# Substitutions in a nanobody designed against a Sphingobium virion structural protein

The site on this Sphingobium virion structural protein posed a problem of mixed chemistry. Its strands placed aromatic rings among arginines and acidic residues, so a binder had to cover nonpolar surface while accommodating charges of both signs. The binder was a nanobody of 124 residues. The structures and binding effects described here, however plausible, were computed rather than measured.

Target sequence: MSFGAIINHPDGSRQFDTDHPALCLRGKGTLNQANSYQETPPGMGGYYLYAKFSYTGIAPMIAIRPNSCNAGMVKMNRTGNTFEYIFRLFRFSAGWSVQYWVFDLPTAPTSLVGTGDALVFWNDAGQVTFDSRFPPMKMVSSILPGKTYAVVPGTGAAYRETVETDVDSLGNPIVIWRTEDGGFERDGETIAPRLYDTFDHYYSPNDIVFTPSFFYVDVTNV

Starting nanobody: QVQLVESGGGLVQAGGSLKVSCAASGRTFSKYVLAWFRQAPGKEREFVSGIDTKGYTYYADSVKGRFTISRDNTKNTVSLQMDSLKPEDTAVYYCAATTNYTGRYDSPGEYDYWGQGTQVTVSS

In silico complex, binder last:
């Protein structure tokens, strides 16, 4: 026999129940220049600015809100229950930052302090499926005035290759292939991918536009 | 290698408009990230505006909405249209360029080539 409770939204739709866990806030922080490092990726000229954070949990989903930068998640490393998220800064100013939130199962460990009175649900295996002290992940389909938003990236960085013709120092015709990639950039509450030139080459790649999937989450007062 | 020459500076009344331009010599202008910096007396050189190889534009907060950067790759020029000018915009304006950028667009150290500057004076 299982224990159960059902809590619906005012319109009668299911908000949550004791048998189906909902993702809730289990971590948050800010990346900025102090968390950054420089690295030259193999086979590339120059150096690039990166920032990373680690999180220990179960099945985390991350949301980001960039400020004065274009930042994209380029790698996630997992060692046991620890997830390391690595972001590349494709464009940035001296005052850049990336706010982040980690949503995970209610049983995931956290150093965050819950707020308000506790209403806690668990399944018949004794696992917590809801805890009212931690904000749930609030996915939205559109942005509204007076609210604060972040995005959960779904796929890799945006990518495009283009063709440009030029001449070399001797006047011979050449073809330049340009790889463009990028992450997310914010203008007001609009957060979207934006591409920048990252590499020139002299071979014939595909001319493909790849735009990452993503969705908005409401992080107002989170 | 590129040489940069600014023009179009001058004296203008507060609230007025002015356009400065930068002519580039040399090949491969289309591969340069271009920027305008300015330096007032007694102050450090500061970022004003930039434009990358794709035409994406960047602005310092103090000029956003008032200044417009543009480039013309066929004429090898970059221009800065300055509207609603204020006395605090008074400075020498420098054109800058680089092909080896790291994504940091507002640091003078990221730019390899510089013009000699053009004076812009905004009177009250």
């Amino acid at each position: 026999m299982s224990f159960g409770a059902i809590i619906n939204h005012p319109d009668g739709s299911r908000q949550f129940d004791t048998d189906h866990p909902a993702l809730c806030l289990r971590g948050k922080g800010t990346l900025n220049q102090a968390n950054s490092y420089q690295e030259t990726p193999p086979g590339m000229g120059g150096y690039y600015l990166y920032a990373k954070f680690s999180y220990t949990g179960i099945a985390p989903m991350i949301a980001i809100r960039p400020n004065s930068c274009n930042a994209g998640m380029v790698k996630m490393n997992r060692t046991g229950n620890t997830f390391e998220y690595i972001f590349r800064l494709f464009r940035f100013s001296a005052g850049w930052s990336v706010q982040y939130w980690v949503f995970d199962l209610p049983t995931a460990p956290t150093s965050l302090v819950g707020t308000g009175d506790a209403l806690v649900f668990w399944n018949d295996a004794g696992q917590v499926t809801f805890d009212s002290r931690f904000p749930p992940m609030k996915m939205v389909s559109s942005i509204l005035p007076g609210k604060t938003y972040a995005v959960v990236p779904g796929t890799g960085a945006a990518y495009r290759e283009t063709v440009e013709t030029d001449v070399d120092s001797l006047g011979n015709p050449i073809v330049i292939w340009r790889t463009e990639d990028g992450g997310f950039e914010r203008d007001g509450e609009t957060i979207a991918p934006r591409l920048y030139d990252t590499f020139d080459h002299y071979y014939s790649p595909n001319d493909i536009v790849f735009t990452p999937s993503f969705f908005y989450v409401d992080v107002t007062n989170v | 290698q590129v040489q940069l020459v600014e023009s179009g500076g001058g004296l203008v009344q507060a609230g007025g408009s002015l356009k400065v331009s930068c002519a580039a010599s040399g090949r491969t202008f289309s591969k340069y990230v271009l920027a305008w910096f300015r330096q007032a007396p007694g102050k450090e050189r500061e970022f004003v505006s930039g434009i990358d190889t794709k035409g994406y534009t960047y602005y310092a907060d103090s000029v956003k909405g008032r200044f417009t950067i543009s480039r013309d790759n066929t004429k090898n020029t970059v221009s800065l249209q300055m509207d609603s000018l204020k006395p605090e915009d008074t400075a020498v304006y420098y054109c800058a360029a680089t092909t080896n950028y790291t994504g940091r667009y507002d640091s003078p150290g990221e730019y390899d080539y510089w013009g000699q500057g053009t004076q812009v004076t905004v009177s009250s």

Residues were numbered sequentially along each chain, without an antibody numbering scheme. Each round altered the parent sequence, meaning the best nanobody up to that point, and was compared with it.

Round 1. In the presence of Arg27Val, predicted binding to the target appeared greatly diminished. In CDR1, Arg27 had rested against target Val167 and hydrogen-bonded to its backbone. The variant could not be placed reliably on the target, but a short, nonpolar valine presumably lacked both the reach and the donor group for that contact.

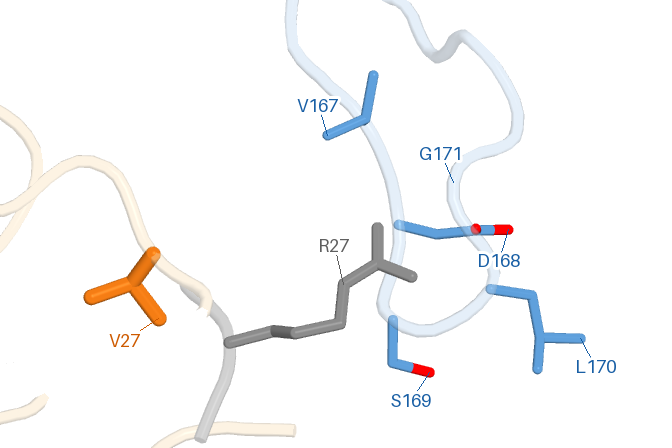
Arg27Val is shown near target Val167 to Gly171, with the old side chain gray, the new one orange and target residues blue. Throughout, dashed lines are the polar contacts of just the one model drawn; only those that persist from model to model count as bonds in the text.

Round 2. Versus the parent sequence, Tyr101Val was predicted to bind far worse. This CDR3 tyrosine had lain against target Arg91 and formed a hydrogen bond with it. No dependable model of the new complex emerged, so the loss of the ring and its hydroxyl was only a likely explanation.

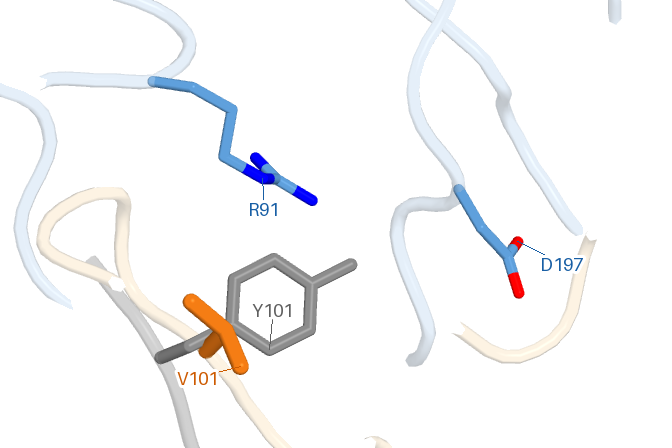
Tyr101Val is shown with target Arg91 and Asp197.

Round 3. With Thr53Val, the modelled binder held the target much less firmly. Thr53, in CDR2, had hydrogen-bonded to target Asp197. Valine has nearly the shape of threonine but carries a methyl in place of the hydroxyl, which suggested that a polar group was needed beside this carboxylate, although the variant's binding geometry remained uncertain.

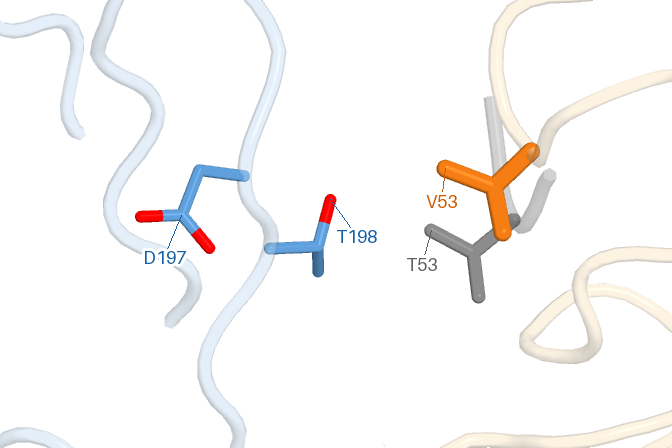
Thr53Val is shown with target Asp197 and Thr198.

Round 4. On this prediction, Arg27Ser/Tyr56Met would make binding much weaker. The pair removed both the arginine that met target Val167 and a CDR2 ring that lay across target Arg194 and Tyr196. The new contacts could not be established, and the loss could not be divided between the substitutions.

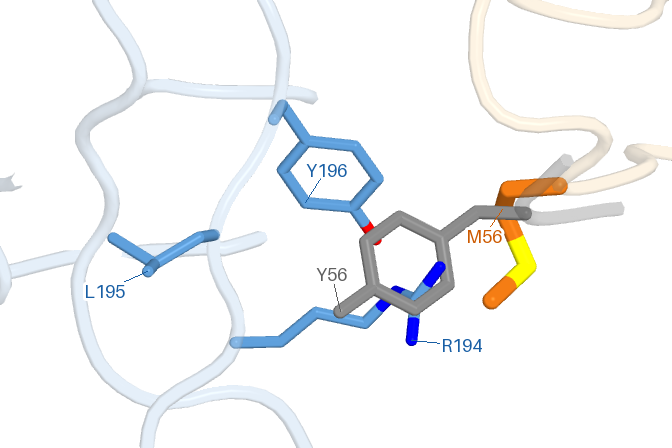
Tyr56Met is shown with target Arg194, Leu195 and Tyr196.

Round 5. For computed binding to the target, Ser30Phe/Tyr56Glu was very harmful. Ser30 in CDR1 had only grazed target Glu164, whereas Tyr56 had covered target Arg194 and Tyr196. Added bulk at the first position or a charge replacing the ring at the second could have been responsible, but there was no trustworthy structure to consult. The starting design remained the parent sequence.

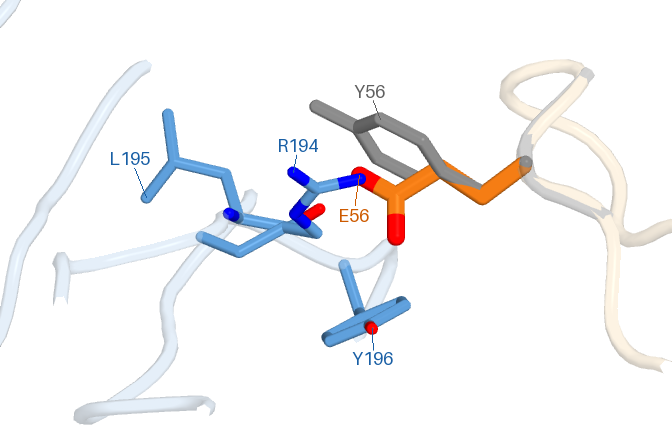
Tyr56Glu is shown near target Arg194 to Tyr196, with the variant superimposed on the earlier design's pose.

Round 6. The Thr102Val/Gly103Gln variant was predicted to bind the target better, and it became the parent sequence. In CDR3, Thr102 had merely brushed target Tyr47 and Phe92, while Val102 hydrogen-bonded through its backbone to target Arg91. Gln103 kept the glycine's main-chain hydrogen bond with target Phe92, added one to the backbone of target Tyr47, and settled against target Tyr48 and Phe92. Nearby, binder Tyr101 exchanged its packing against target Arg91 for contact with Thr198 and a hydrogen bond to the Phe90 backbone. Glutamine may have filled space that glycine left empty, and valine may have favored an extended backbone, but neither was tested alone.

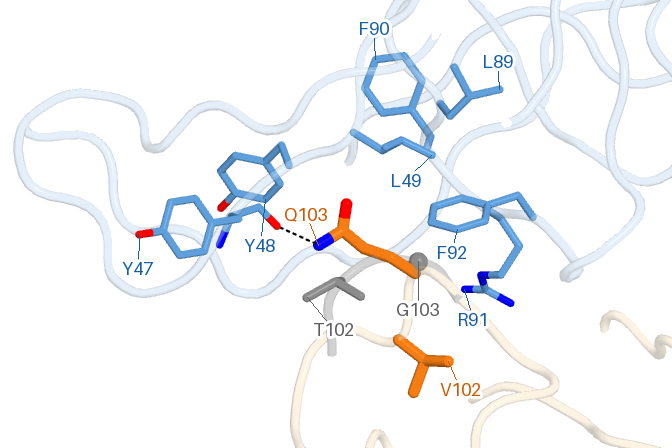
Thr102Val/Gly103Gln is shown with target Tyr47, Tyr48, Arg91 and Phe92.

Round 7. In the presence of Tyr105Arg, modelled binding appeared diminished. This CDR3 tyrosine had spanned target Arg91, Phe92 and Ser93, where a strand runs into a loop. Arginine kept the Arg91 contact and a main-chain bond to Phe92, and gained a salt bridge to target Glu185 and a hydrogen bond to target Tyr196. However, it no longer packed against Phe92 or Ser93, and binder Asp52 and Tyr58 lost their polar links to Arg91. The new bonds apparently did not repay these losses.

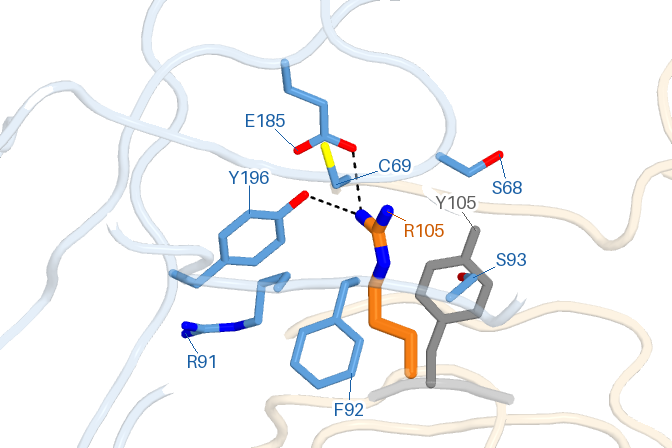
Tyr105Arg is shown with target Arg91, Phe92, Ser93, Glu185 and Tyr196.

Round 8. Versus the parent sequence, Tyr101Phe was computed to bind worse. Tyr101 had touched target Tyr48 and Thr198 and hydrogen-bonded to the backbone of target Phe90. Phenylalanine lay against target Asp197 and Thr198, without that bond or the Tyr48 contact. Since the two residues differ only by a hydroxyl, that group probably anchored the ring.

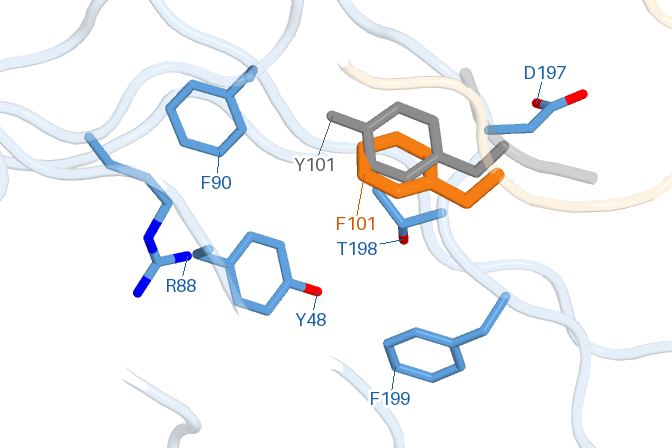
Tyr101Phe is shown with target Tyr48, Phe90, Asp197 and Thr198.

Round 9. With Tyr105Leu, the binder was expected to hold the target far less firmly. Leucine preserved the contact with target Arg91 and the main-chain bond to Phe92, but gave up packing against Phe92 and Ser93. Binder Arg104 also lost its contact with target Ala94. Together with round 7, this suggested that the position needed a broad aromatic side chain, and that hydrophobicity alone was insufficient.

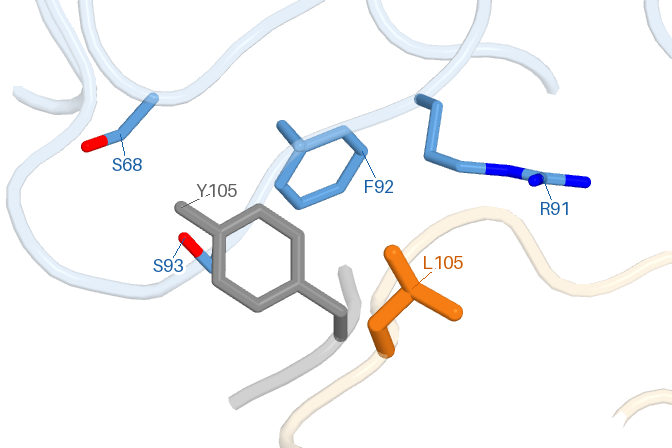
Tyr105Leu is shown with target Ser68, Arg91, Phe92 and Ser93.

Round 10. On this prediction, Tyr56Glu would make binding far weaker. In the parent sequence, the tyrosine leaned on target Arg194. Although glutamate could in principle pair with arginine, no convincing complex was obtained. A flat ring probably suited this surface better than a small, strongly hydrated carboxylate.

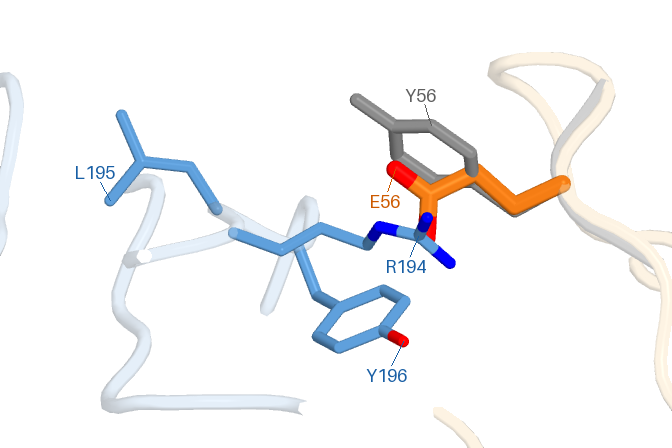
Tyr56Glu is shown beside target Arg194, Leu195 and Tyr196, with the variant overlaid on the earlier design's pose.

Round 11. For predicted binding, Tyr56Ile/Tyr101His was severely harmful. Ile56 still touched target Arg194 and also reached Tyr196. His101 stayed against target Thr198 and hydrogen-bonded to the Asp197 backbone, but lacked the tyrosine's links to target Tyr48 and Phe90. Those losses echoed round 8, yet the contacts did not explain the larger penalty or show which substitution caused it.

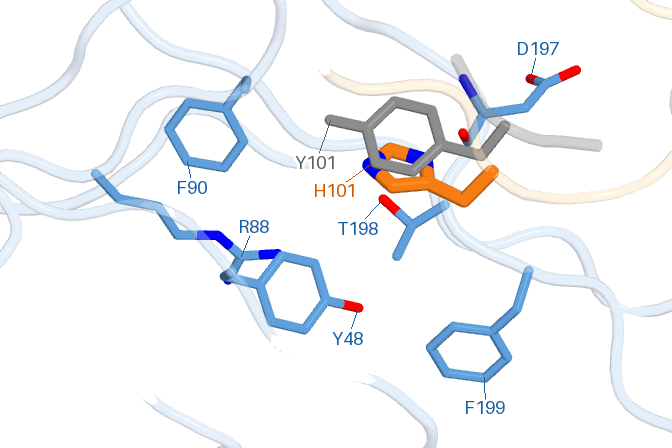
Tyr101His is shown with target Tyr48, Phe90, Asp197 and Thr198.

Round 12. The Asp52Trp/Thr99Tyr variant bound the target much worse in the model. In CDR2, tryptophan replaced the salt bridge from Asp52 to target Arg91 with simple packing, while binder Tyr101 lost its hydrogen bond to target Phe90. Position 99 in CDR3 made no lasting target contact before or after. The missing charge pair was a plausible cause, although an effect of Tyr99 on loop shape could not be excluded.

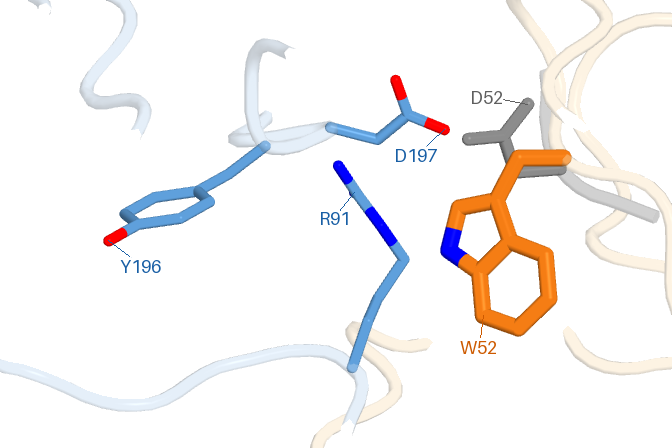
Asp52Trp is shown with target Arg91, Tyr196 and Asp197.

Round 13. In the presence of Thr53Asn, computed binding appeared enhanced, and the substitution was carried forward. Thr53 had hydrogen-bonded to target Asp197 in the starting design but scarcely reached it in the parent sequence. Asparagine restored the bond, perhaps because its amide donor extends farther than threonine's hydroxyl. This reading also fitted round 3, since valine's side chain has no donor.

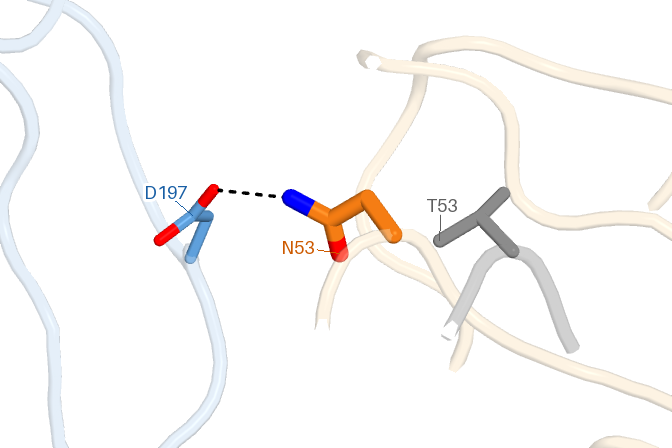
Thr53Asn is shown with target Asp197.

Round 14. Versus the new parent sequence, Tyr56Arg was predicted to bind far worse. The tyrosine had rested on target Arg194 and Tyr196, and the variant could not be positioned with confidence. Repulsion from Arg194 may have contributed, but because glutamate also fared badly, loss of the ring was the simpler shared explanation.

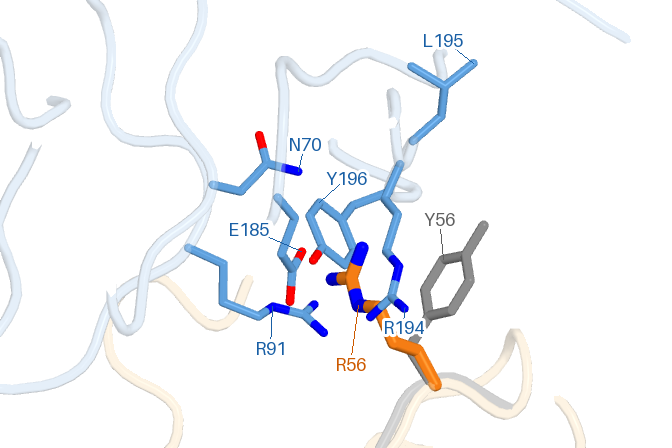
Tyr56Arg is shown with target Arg91, Glu185, Arg194 and Tyr196.

Round 15. With Tyr101Val/Gln103Tyr, the modelled binder held the target less firmly. Val101 retained only the contact with target Thr198, losing Tyr48 and the hydrogen bonds to target Arg88 and Phe90. Tyr103 met Tyr48 and kept the main-chain bond to target Phe92, but lost glutamine's packing there and its bond to target Tyr47. The penalty was milder than in round 2, but the parent sequences differed, so compensation by Tyr103 remained conjecture.

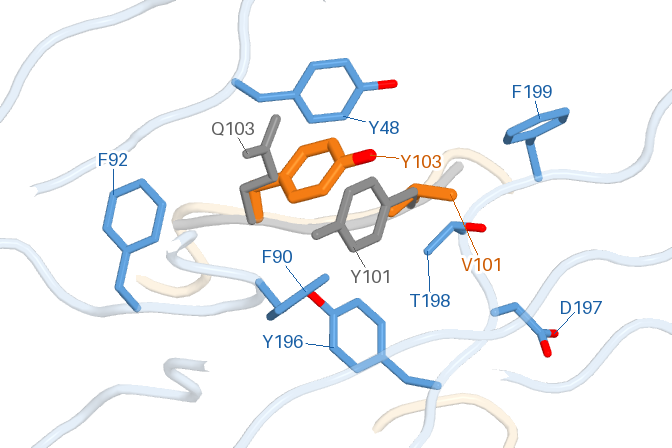
Tyr101Val/Gln103Tyr is shown with target Tyr48, Phe90, Phe92 and Thr198.

The best design overall carried Thr53Asn/Thr102Val/Gly103Gln. It was predicted to bind far better than the starting nanobody, and its interface was modelled with moderate confidence.

Final nanobody: QVQLVESGGGLVQAGGSLKVSCAASGRTFSKYVLAWFRQAPGKEREFVSGIDNKGYTYYADSVKGRFTISRDNTKNTVSLQMDSLKPEDTAVYYCAATTNYVQRYDSPGEYDYWGQGTQVTVSS

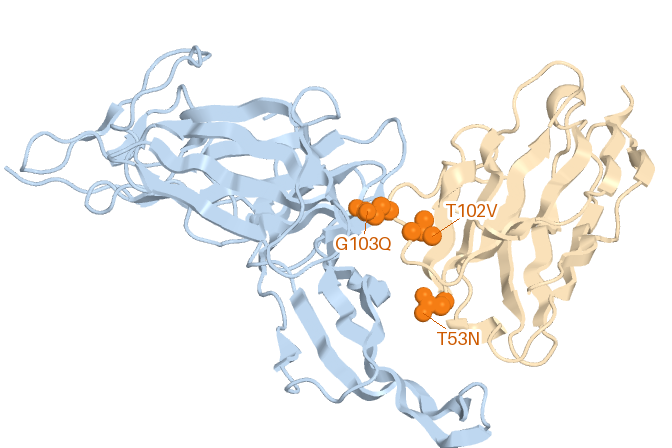
The final complex is shown with the target pale blue, the binder pale orange and the side chains that differ from the start as orange spheres.

Overall, the predictions favored a CDR3 whose backbone bonded to target Arg91 and Phe92, with Val102 and Gln103 as a pair. They favored tyrosine on either side, apparently for its ring and hydroxyl at binder position 101 and its broad face at 105. In CDR2, they favored asparagine at 53 as a donor to target Asp197, tyrosine at 56 over target Arg194 and Tyr196, and probably an acid at 52 opposite target Arg91. Binder Lys31, Lys54, Tyr58, Arg104 and Asp106 also lined the interface but were never varied, while Arg27 seemed worth keeping despite its absence from the final contacts. The changes to avoid, on these predictions, were removing the polar partners of target Arg91 and Asp197 and exchanging interface tyrosines for aliphatic or charged residues, even where a new salt bridge could form.